# Substitutions in a minibinder against dynein light chain roadblock

Target, dynein light chain roadblock: MTPVEETLKRIQSHKGVIGTMVVNAEGIPIRTTLDNSTTVQYAGLLHHLTMKAKSTVRDIDPQNDLTFLRIRSKKHEIMVAPDKEYLLIVIQNPCE

Starting binder: MSGKERKEFGEKFDEVWDNSDKMSNKEVLEKLIKIWEEILKASGESEDAKEVYEKFLIWVKANSESKMNMVFIARIPLLMFINRLQ

Co-folded model of the target and the binder:
């Protein structure tokens, strides 16, 4: 088991975490703790949304860069951490 | 950073998570920063580790209203750091 897989398993073991994944620059999931169909669906949607968020931040201020995206909904909180060409994604229950 | 050290840091984050109900948001924030300072030193303070540490600081402060989110945020940069070492 690689160190990346070990760390994903530790994150996944926390109460409230639904899933974790790593997505590349093309929107393709390269690591996941979720089933394949859910992973592909979420990776594509979140990659597209993050690219739009990146361009929005830069269009508003060209000297700025997106550092973190957090999406809170009624049932989920999704955290997206861009790192170089990868997106590190955690899907969890909303916390209060 | 060795596999033993990674496991020990993981256990420190687990401990903060398990005890967070008994801690204020400020106490959680300070504890997570201290753990990350130890991680930075264990990494030899490389430029990669410093970059990841700076991202951690930005993210954890932005999420300081939720102790749960802060602990999750502390683990994401560790994953980034591990991924870069592969």
């Amino acid at each position: 088991m690689t160190p990346v897989e070990e760390t994903l398993k530790r994150i996944q073991s926390h109460k409230g975490v639904i899933g974790t994944m790593v997505v590349n620059a093309e929107g393709i999931p390269i690591r996941t703790t979720l089933d394949n169909s859910t992973t592909v669906q979420y990776a594509g949607l979140l990659h597209h949304l993050t690219m739009k968020a990146k361009s929005t931040v830069r269009d508003i201020d060209p000297q700025n860069d997106l550092t973190f995206l957090r999406i809170r909904s009624k049932k989920h909180e999704i955290m997206v951490a861009p790192d170089k060409e990868y997106l590190l994604i955690v899907i969890q229950n909303p916390c209060e | 950073m060795s596999g033993k050290e990674r496991k020990e840091f993981g256990e420190k984050f687990d401990e903060v998570w398990d005890n967070s109900d008994k801690m204020s948001n400020k106490e959680v924030l300070e504890k997570l920063i201290k753990i990350w300072e130890e991680i930075l030193k264990a990494s030899g303070e490389s430029e990669d580790a410093k970059e990841v540490y700076e991202k951690f600081l930005i993210w954890v402060k932005a999420n300081s209203e939720s102790k749960m989110n802060m602990v999750f945020i502390a683990r994401i940069p560790l994953l980034m750091f591990i991924n870069r070492l592969q």

All structures and binding effects reported here were computed, and none were measured.

## 1. M68R/F72I

Bearing the M68R/F72I substitutions, the binder was predicted to bind far more strongly than the starting design, which could not be placed on the target with confidence. Both positions lay in binder helix 4. Arg68 hydrogen-bonded to target Gln92 and the backbone of Asn93, and rested against Cys95. Ile72 settled against target His14, Val17, Met79 and Val90.

Polar anchoring beside a nonpolar contact probably helped define the binding mode, though neither substitution was tested alone. This variant became the current lead.

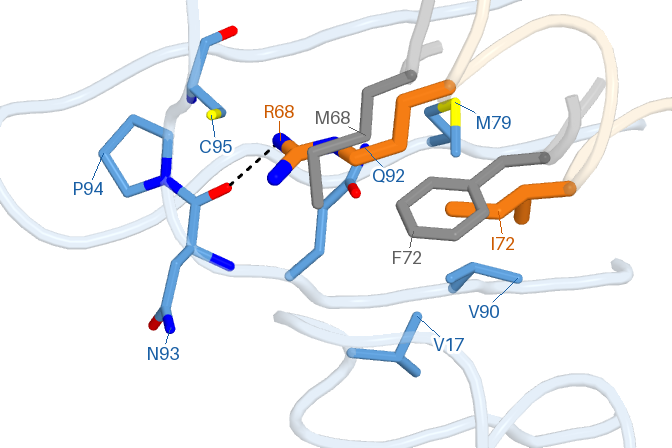
M68R/F72I near target Val17, Met79, Val90, Gln92, Asn93 and Cys95, with old side chains in gray, new ones in orange and target residues in blue. Dashes in these pictures mark polar contacts in a single prediction; the text goes by what most predictions agree on, which may be fewer bonds.

## 2. N83L

With N83L in place, the variant outperformed the current lead in predicted binding. Asn83, near the end of binder helix 4, had only grazed target Val4, whereas leucine packed against Val4, Val22 and Tyr86. This largely hydrophobic patch probably suited a nonpolar side chain better than an amide, which is costly to bury without hydrogen-bond partners. N83L was carried forward.

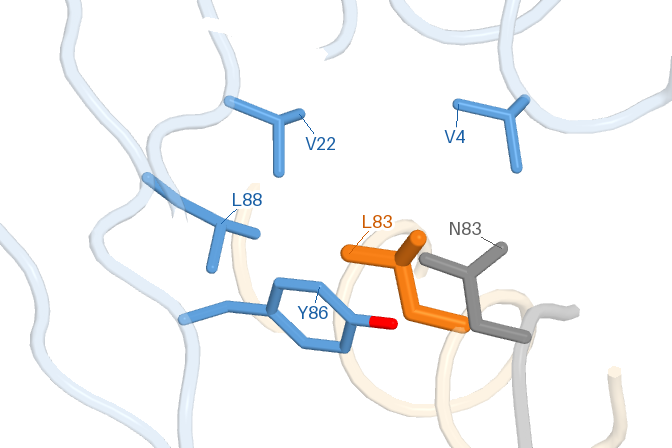
N83L with target Val4, Val22, Tyr86 and Leu88.

## 3. R6F

For R6F, predicted binding improved greatly relative to the current lead. In binder helix 1, the old arginine and the new phenylalanine both lay against target Pro3. Elsewhere, binder Lys7 reached target Glu6 and binder Val71 reached target His14, while binder Trp17, Trp59 and Ile72 lost interactions with target Lys15, Thr67 and Met79, respectively.

Aromatic rings often stack well on proline, which may have helped, but the contacts did not explain the size of the gain. R6F was kept.

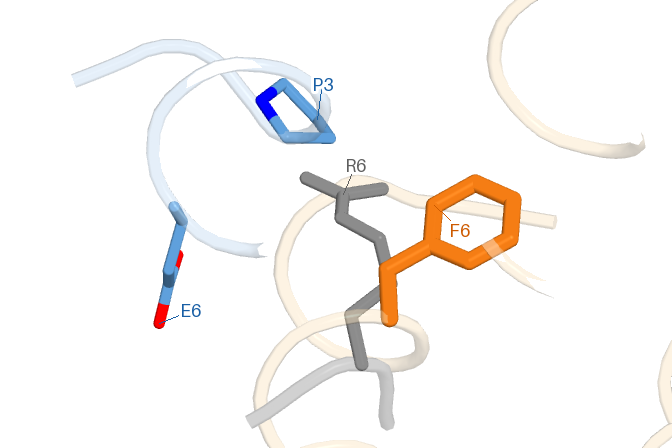
R6F beside target Pro3 and Glu6.

## 4. M80K

The call for M80K was that predicted binding was sharply down. Met80 in binder helix 4 had packed against target Ala81, Asp83 and Leu88. Lysine formed salt bridges with target Asp83 and Glu85 but left Ala81 and Leu88. The contacts that binder Lys7 and Val71 had gained with R6F also disappeared. The new charge pairs apparently could not repay the loss of nonpolar packing, and the lead retained Met80.

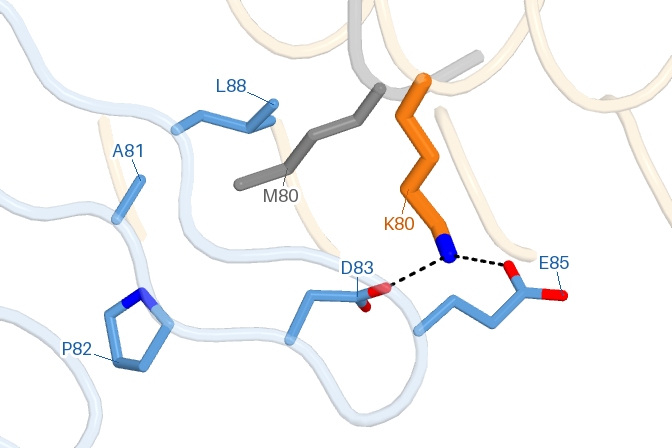
M80K among target Ala81, Pro82, Asp83, Glu85 and Leu88.

## 5. N63H/R84G

The N63H/R84G form was predicted to grip the target less tightly than the current lead. In binder helix 3, His63 preserved the asparagine's hydrogen bond to target Arg70 and added packing against Phe68 and Arg70. In helix 4, Gly84 gave up the arginine's salt bridge to target Asp83 and its contact with target Lys84.

That loss, along with glycine's low helix propensity, was the likelier cause, although the substitutions were not separated. Neither was kept.

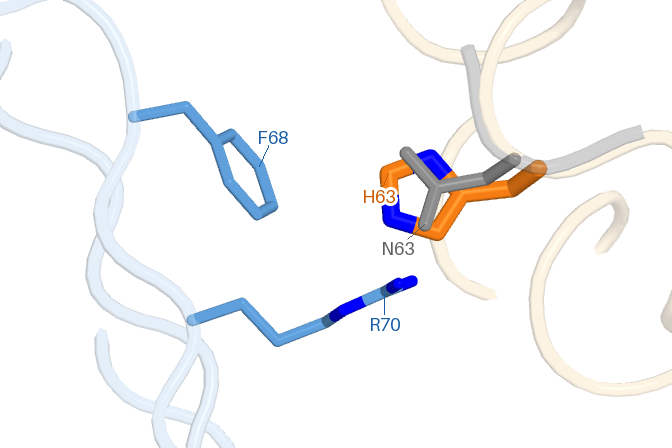
N63H with target Phe68 and Arg70.

## 6. R68Y

Carrying R68Y, the binder was expected to bind about as strongly as the current lead. Binder Arg68 had hydrogen-bonded to target Gln92 and the Asn93 backbone, and touched Glu96. Tyrosine held on to Gln92 but turned to the backbone of target Lys15 and Val17 for its other hydrogen bonds. One set of polar contacts seemed to stand in for the other. Arg68 stayed.

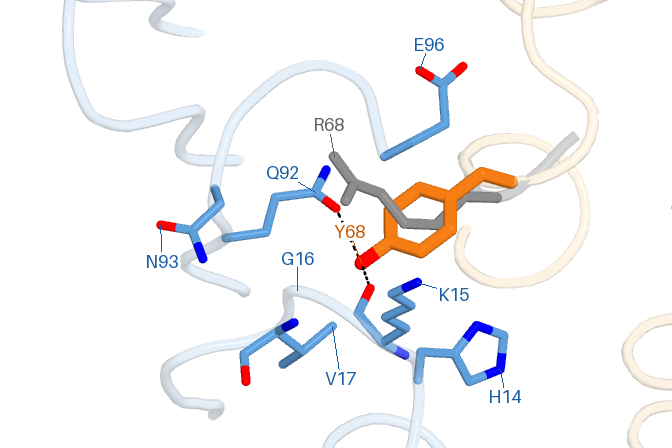
R68Y near target Lys15, Val17, Gln92, Asn93 and Glu96.

## 7. K7H

Once K7H was introduced, the variant roughly matched the current lead in modelled binding. Lys7 in binder helix 1 had leaned on target Glu6. Histidine did the same and added hydrogen bonds to Glu6 and Arg10, while binder Glu65 gained a salt bridge to target Arg70. Such polar interactions compete with water, which may be why they brought no clear benefit. The lead was unchanged.

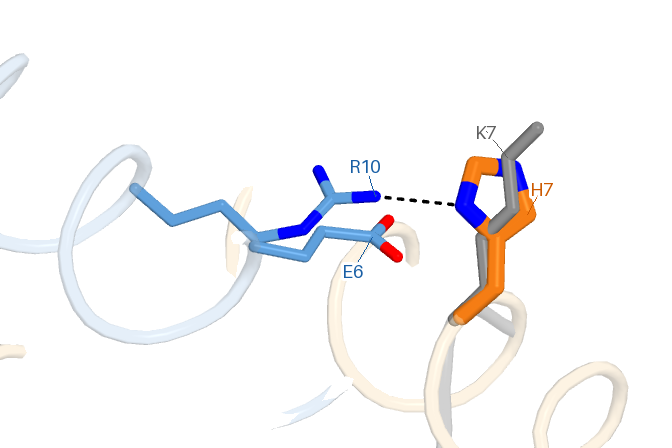
K7H with target Glu6 and Arg10.

## 8. R75T/L83F

For R75T/L83F, computed binding deteriorated relative to the current lead. Both sites were in binder helix 4. Thr75 still touched target Arg10 and Ile11, shedding the arginine's charge repulsion with Arg10 but also its hydrogen bond to His14. Phe83 kept the leucine's contacts with target Val4, Val22 and Tyr86, and exchanged Leu88 for Ile30. Binder Phe6 came away from target Pro3.

The larger ring may have fitted the patch less well, but its effect could not be separated from that of Thr75. The pair was dropped.

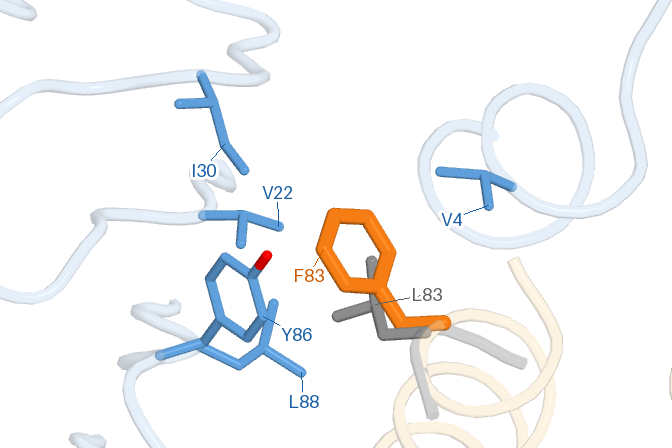
L83F among target Val4, Val22, Ile30, Tyr86 and Leu88.

## 9. K7N/R68Q

The prediction for K7N/R68Q was that binding stayed essentially flat. Binder Asn7 remained against target Glu6 and added a hydrogen bond to Arg10. Binder Gln68 lost the arginine's contacts with target Asn93 and Glu96, but touched His14 and hydrogen-bonded to Gln92 and the Lys15 backbone.

Arginine, tyrosine and glutamine at position 68 had all reached target Gln92, suggesting that hydrogen bonding mattered more there than charge. The current lead stood.

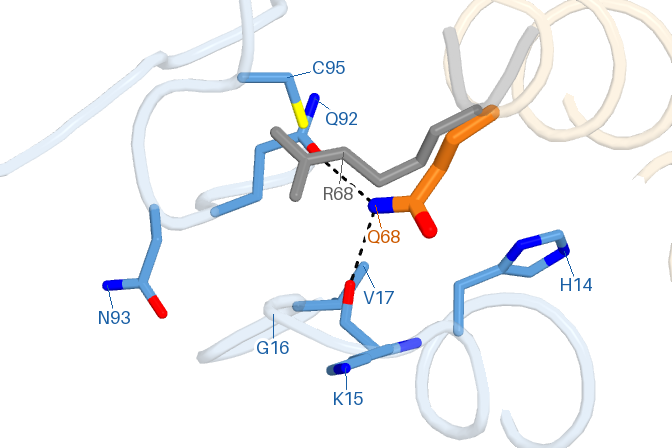
R68Q near target His14, Lys15, Gln92 and Asn93.

## 10. V71L/I73F

The V71L/I73F form was modelled as holding the target about as tightly as the current lead. In binder helix 4, Leu71 touched target His14 just as valine had, and Phe73 extended the isoleucine's contact with target Met79 to include Phe68. However, binder Asn69 lost its hydrogen bond to target Glu77, and binder Ile76 and Ile82 parted from target Val90 and Val4. The added bulk seemed mainly to redistribute contacts, and it was not carried forward.

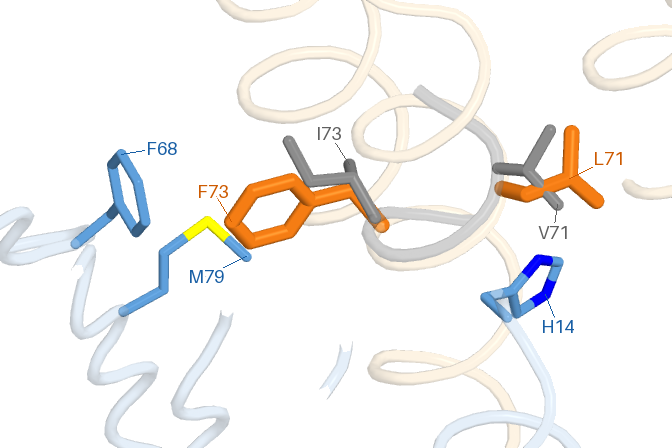
V71L/I73F with target His14, Phe68 and Met79.

## 11. R75L

Bearing R75L, the binder showed little change in predicted binding strength. Leucine maintained the packing against target Arg10 and Ile11. It removed the positive charge near Arg10 along with the hydrogen bond to target His14, effects that may have cancelled.

Binder Phe6 again lost contact with target Pro3. Since these changes resembled those seen with Thr75, they hinted that Phe83 had been the liability in variant 8. The lead kept Arg75.

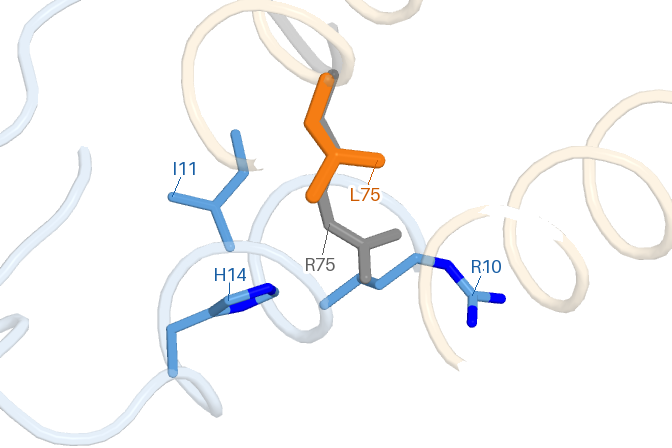
R75L beside target Arg10, Ile11 and His14.

## 12. R84E

When R84E was made, the current lead remained by far the better predicted binder. Binder Arg84 had formed a salt bridge with target Asp83 while lying close to the like charge of target Lys84. Glutamate reversed this arrangement, pairing with Lys84 and facing repulsion from Asp83. Binder Lys7 and Val71 also lost their packing against target Glu6 and His14.

Together with the Gly84 variant, this suggested that Asp83 was the more valuable charge partner. R84E was set aside.

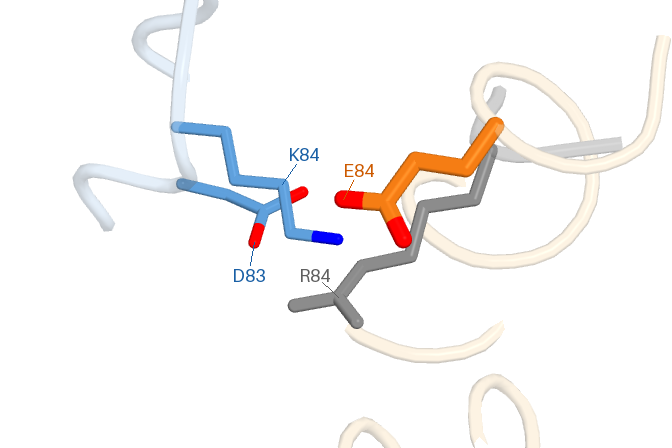
R84E with target Asp83 and Lys84.

## 13. P77F

For P77F, predicted binding improved over the current lead. Neither proline nor phenylalanine at binder position 77 touched the target consistently. Binder Ile72 regained target Met79, while binder Trp59, Met80 and Ile82 lost packing against target Thr67, Ala81 and Val4, so the contacts offered no clear explanation.

Proline lacks the backbone NH needed for helical hydrogen bonding, and replacing it within helix 4 may have steadied the main binding helix. This variant became the current lead.

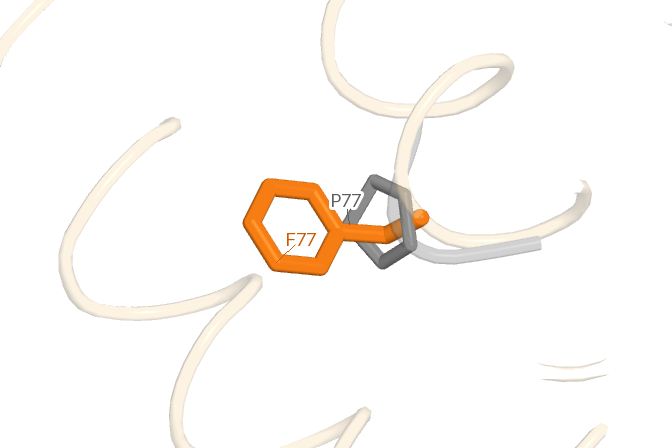
P77F in the binder, with no target residue close enough to be drawn.

## 14. L79H

The call for L79H was a steep fall in predicted binding. Leu79 in binder helix 4 had nestled among target Val4, Thr7, Leu8 and Leu88. Histidine touched the same residues, but binder Leu83 lost target Val22 and Leu88, and binder Ile72 lost target Val90. A flat, polar ring probably suited this mostly hydrophobic site poorly and disturbed the packing around it. Leu79 was retained.

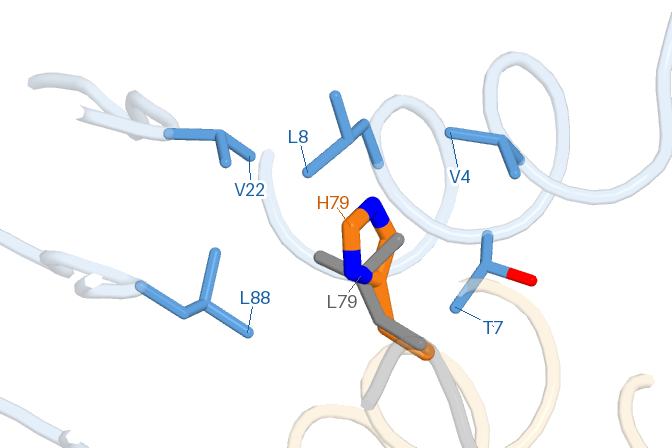
L79H among target Val4, Thr7, Leu8, Val22 and Leu88.

## 15. D14T/L79K

The D14T/L79K form was predicted to grip the target far less tightly than the current lead. In binder helix 1, Thr14 lost the aspartate's salt bridge to target Arg10 and made no lasting contact in its place. Binder Lys79 kept the leucine's neighbours, reached target Val22 and hydrogen-bonded to Thr20.

Burying a charge there probably cost more than the hydrogen bond returned, consistent with L79H, although D14T may have contributed. Neither substitution was kept.

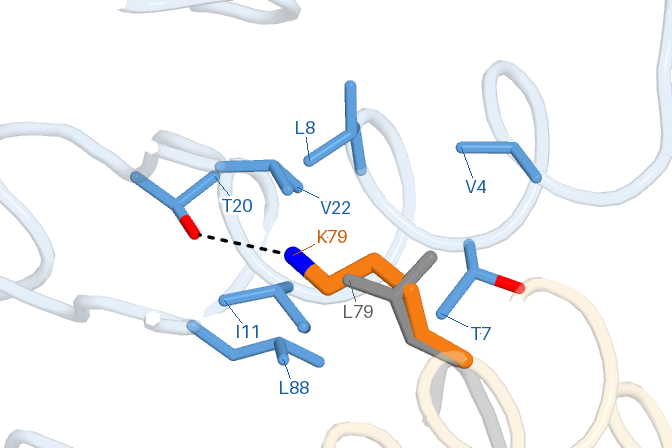
L79K among target Val4, Thr7, Leu8, Thr20, Val22 and Leu88.

## 16. N69T/R75K

Carrying N69T/R75K, the binder was computed to bind about as strongly as the current lead. In binder helix 4, Thr69 preserved the hydrogen bond to target Gln92 but lost the asparagine's contacts with Glu77 and Cys95. Lys75 reproduced the arginine's packing against target Arg10, Ile11 and His14, as well as its hydrogen bond to His14. The surviving interactions appeared sufficient, and the lead was left as it was.

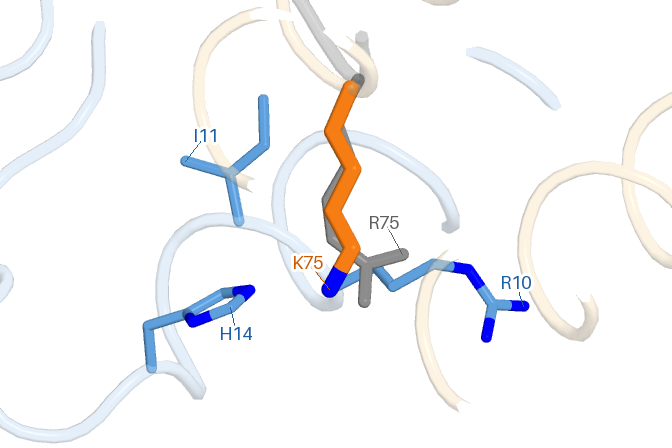
R75K beside target Arg10, Ile11 and His14.

## Final design

The best design overall was variant 13, which carried R6F/M68R/F72I/P77F/N83L. It had a confidently modelled interface and was predicted to bind far more strongly than the starting design.

Final sequence: MSGKEFKEFGEKFDEVWDNSDKMSNKEVLEKLIKIWEEILKASGESEDAKEVYEKFLIWVKANSESKRNMVIIARIFLLMFILRLQ

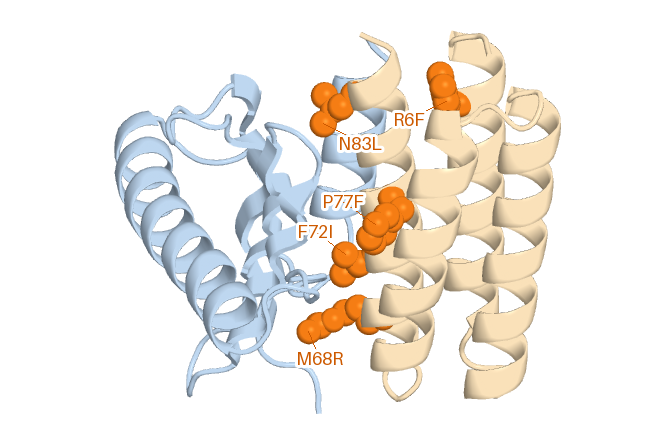
The whole final complex, with the target in pale blue, the binder in pale orange and the side chains that differ from the start as orange spheres.

## What the target wants from a binder

The predictions favored a nonpolar face on binder helix 4, with Ile72, Ile76, Leu79, Met80 and Leu83 covering target Val4, Leu8, Val22, Met79, Tyr86, Leu88 and Val90. Single substitutions supported leucine at 79 and 83 and methionine at 80. They also favored phenylalanine over arginine at binder position 6, against target Pro3, and over proline at 77, where the benefit seemed indirect.

Around this face, the predictions favored binder Arg84 paired with target Asp83, and accepted several side chains at 68 that could hydrogen-bond to target Gln92. Binder positions 7, 69, 71 and 73 tolerated the alternatives tried, and 75 accepted leucine or lysine, all without clear gain.

The changes to avoid were histidine or lysine at 79, lysine at 80 and glutamate at 84. Glycine at 84 and phenylalanine at 83 were also suspect, though each was tested only in a pair. Overall, the predictions favored well-fitted hydrophobic packing over extra hydrogen bonds or salt bridges gained at its expense.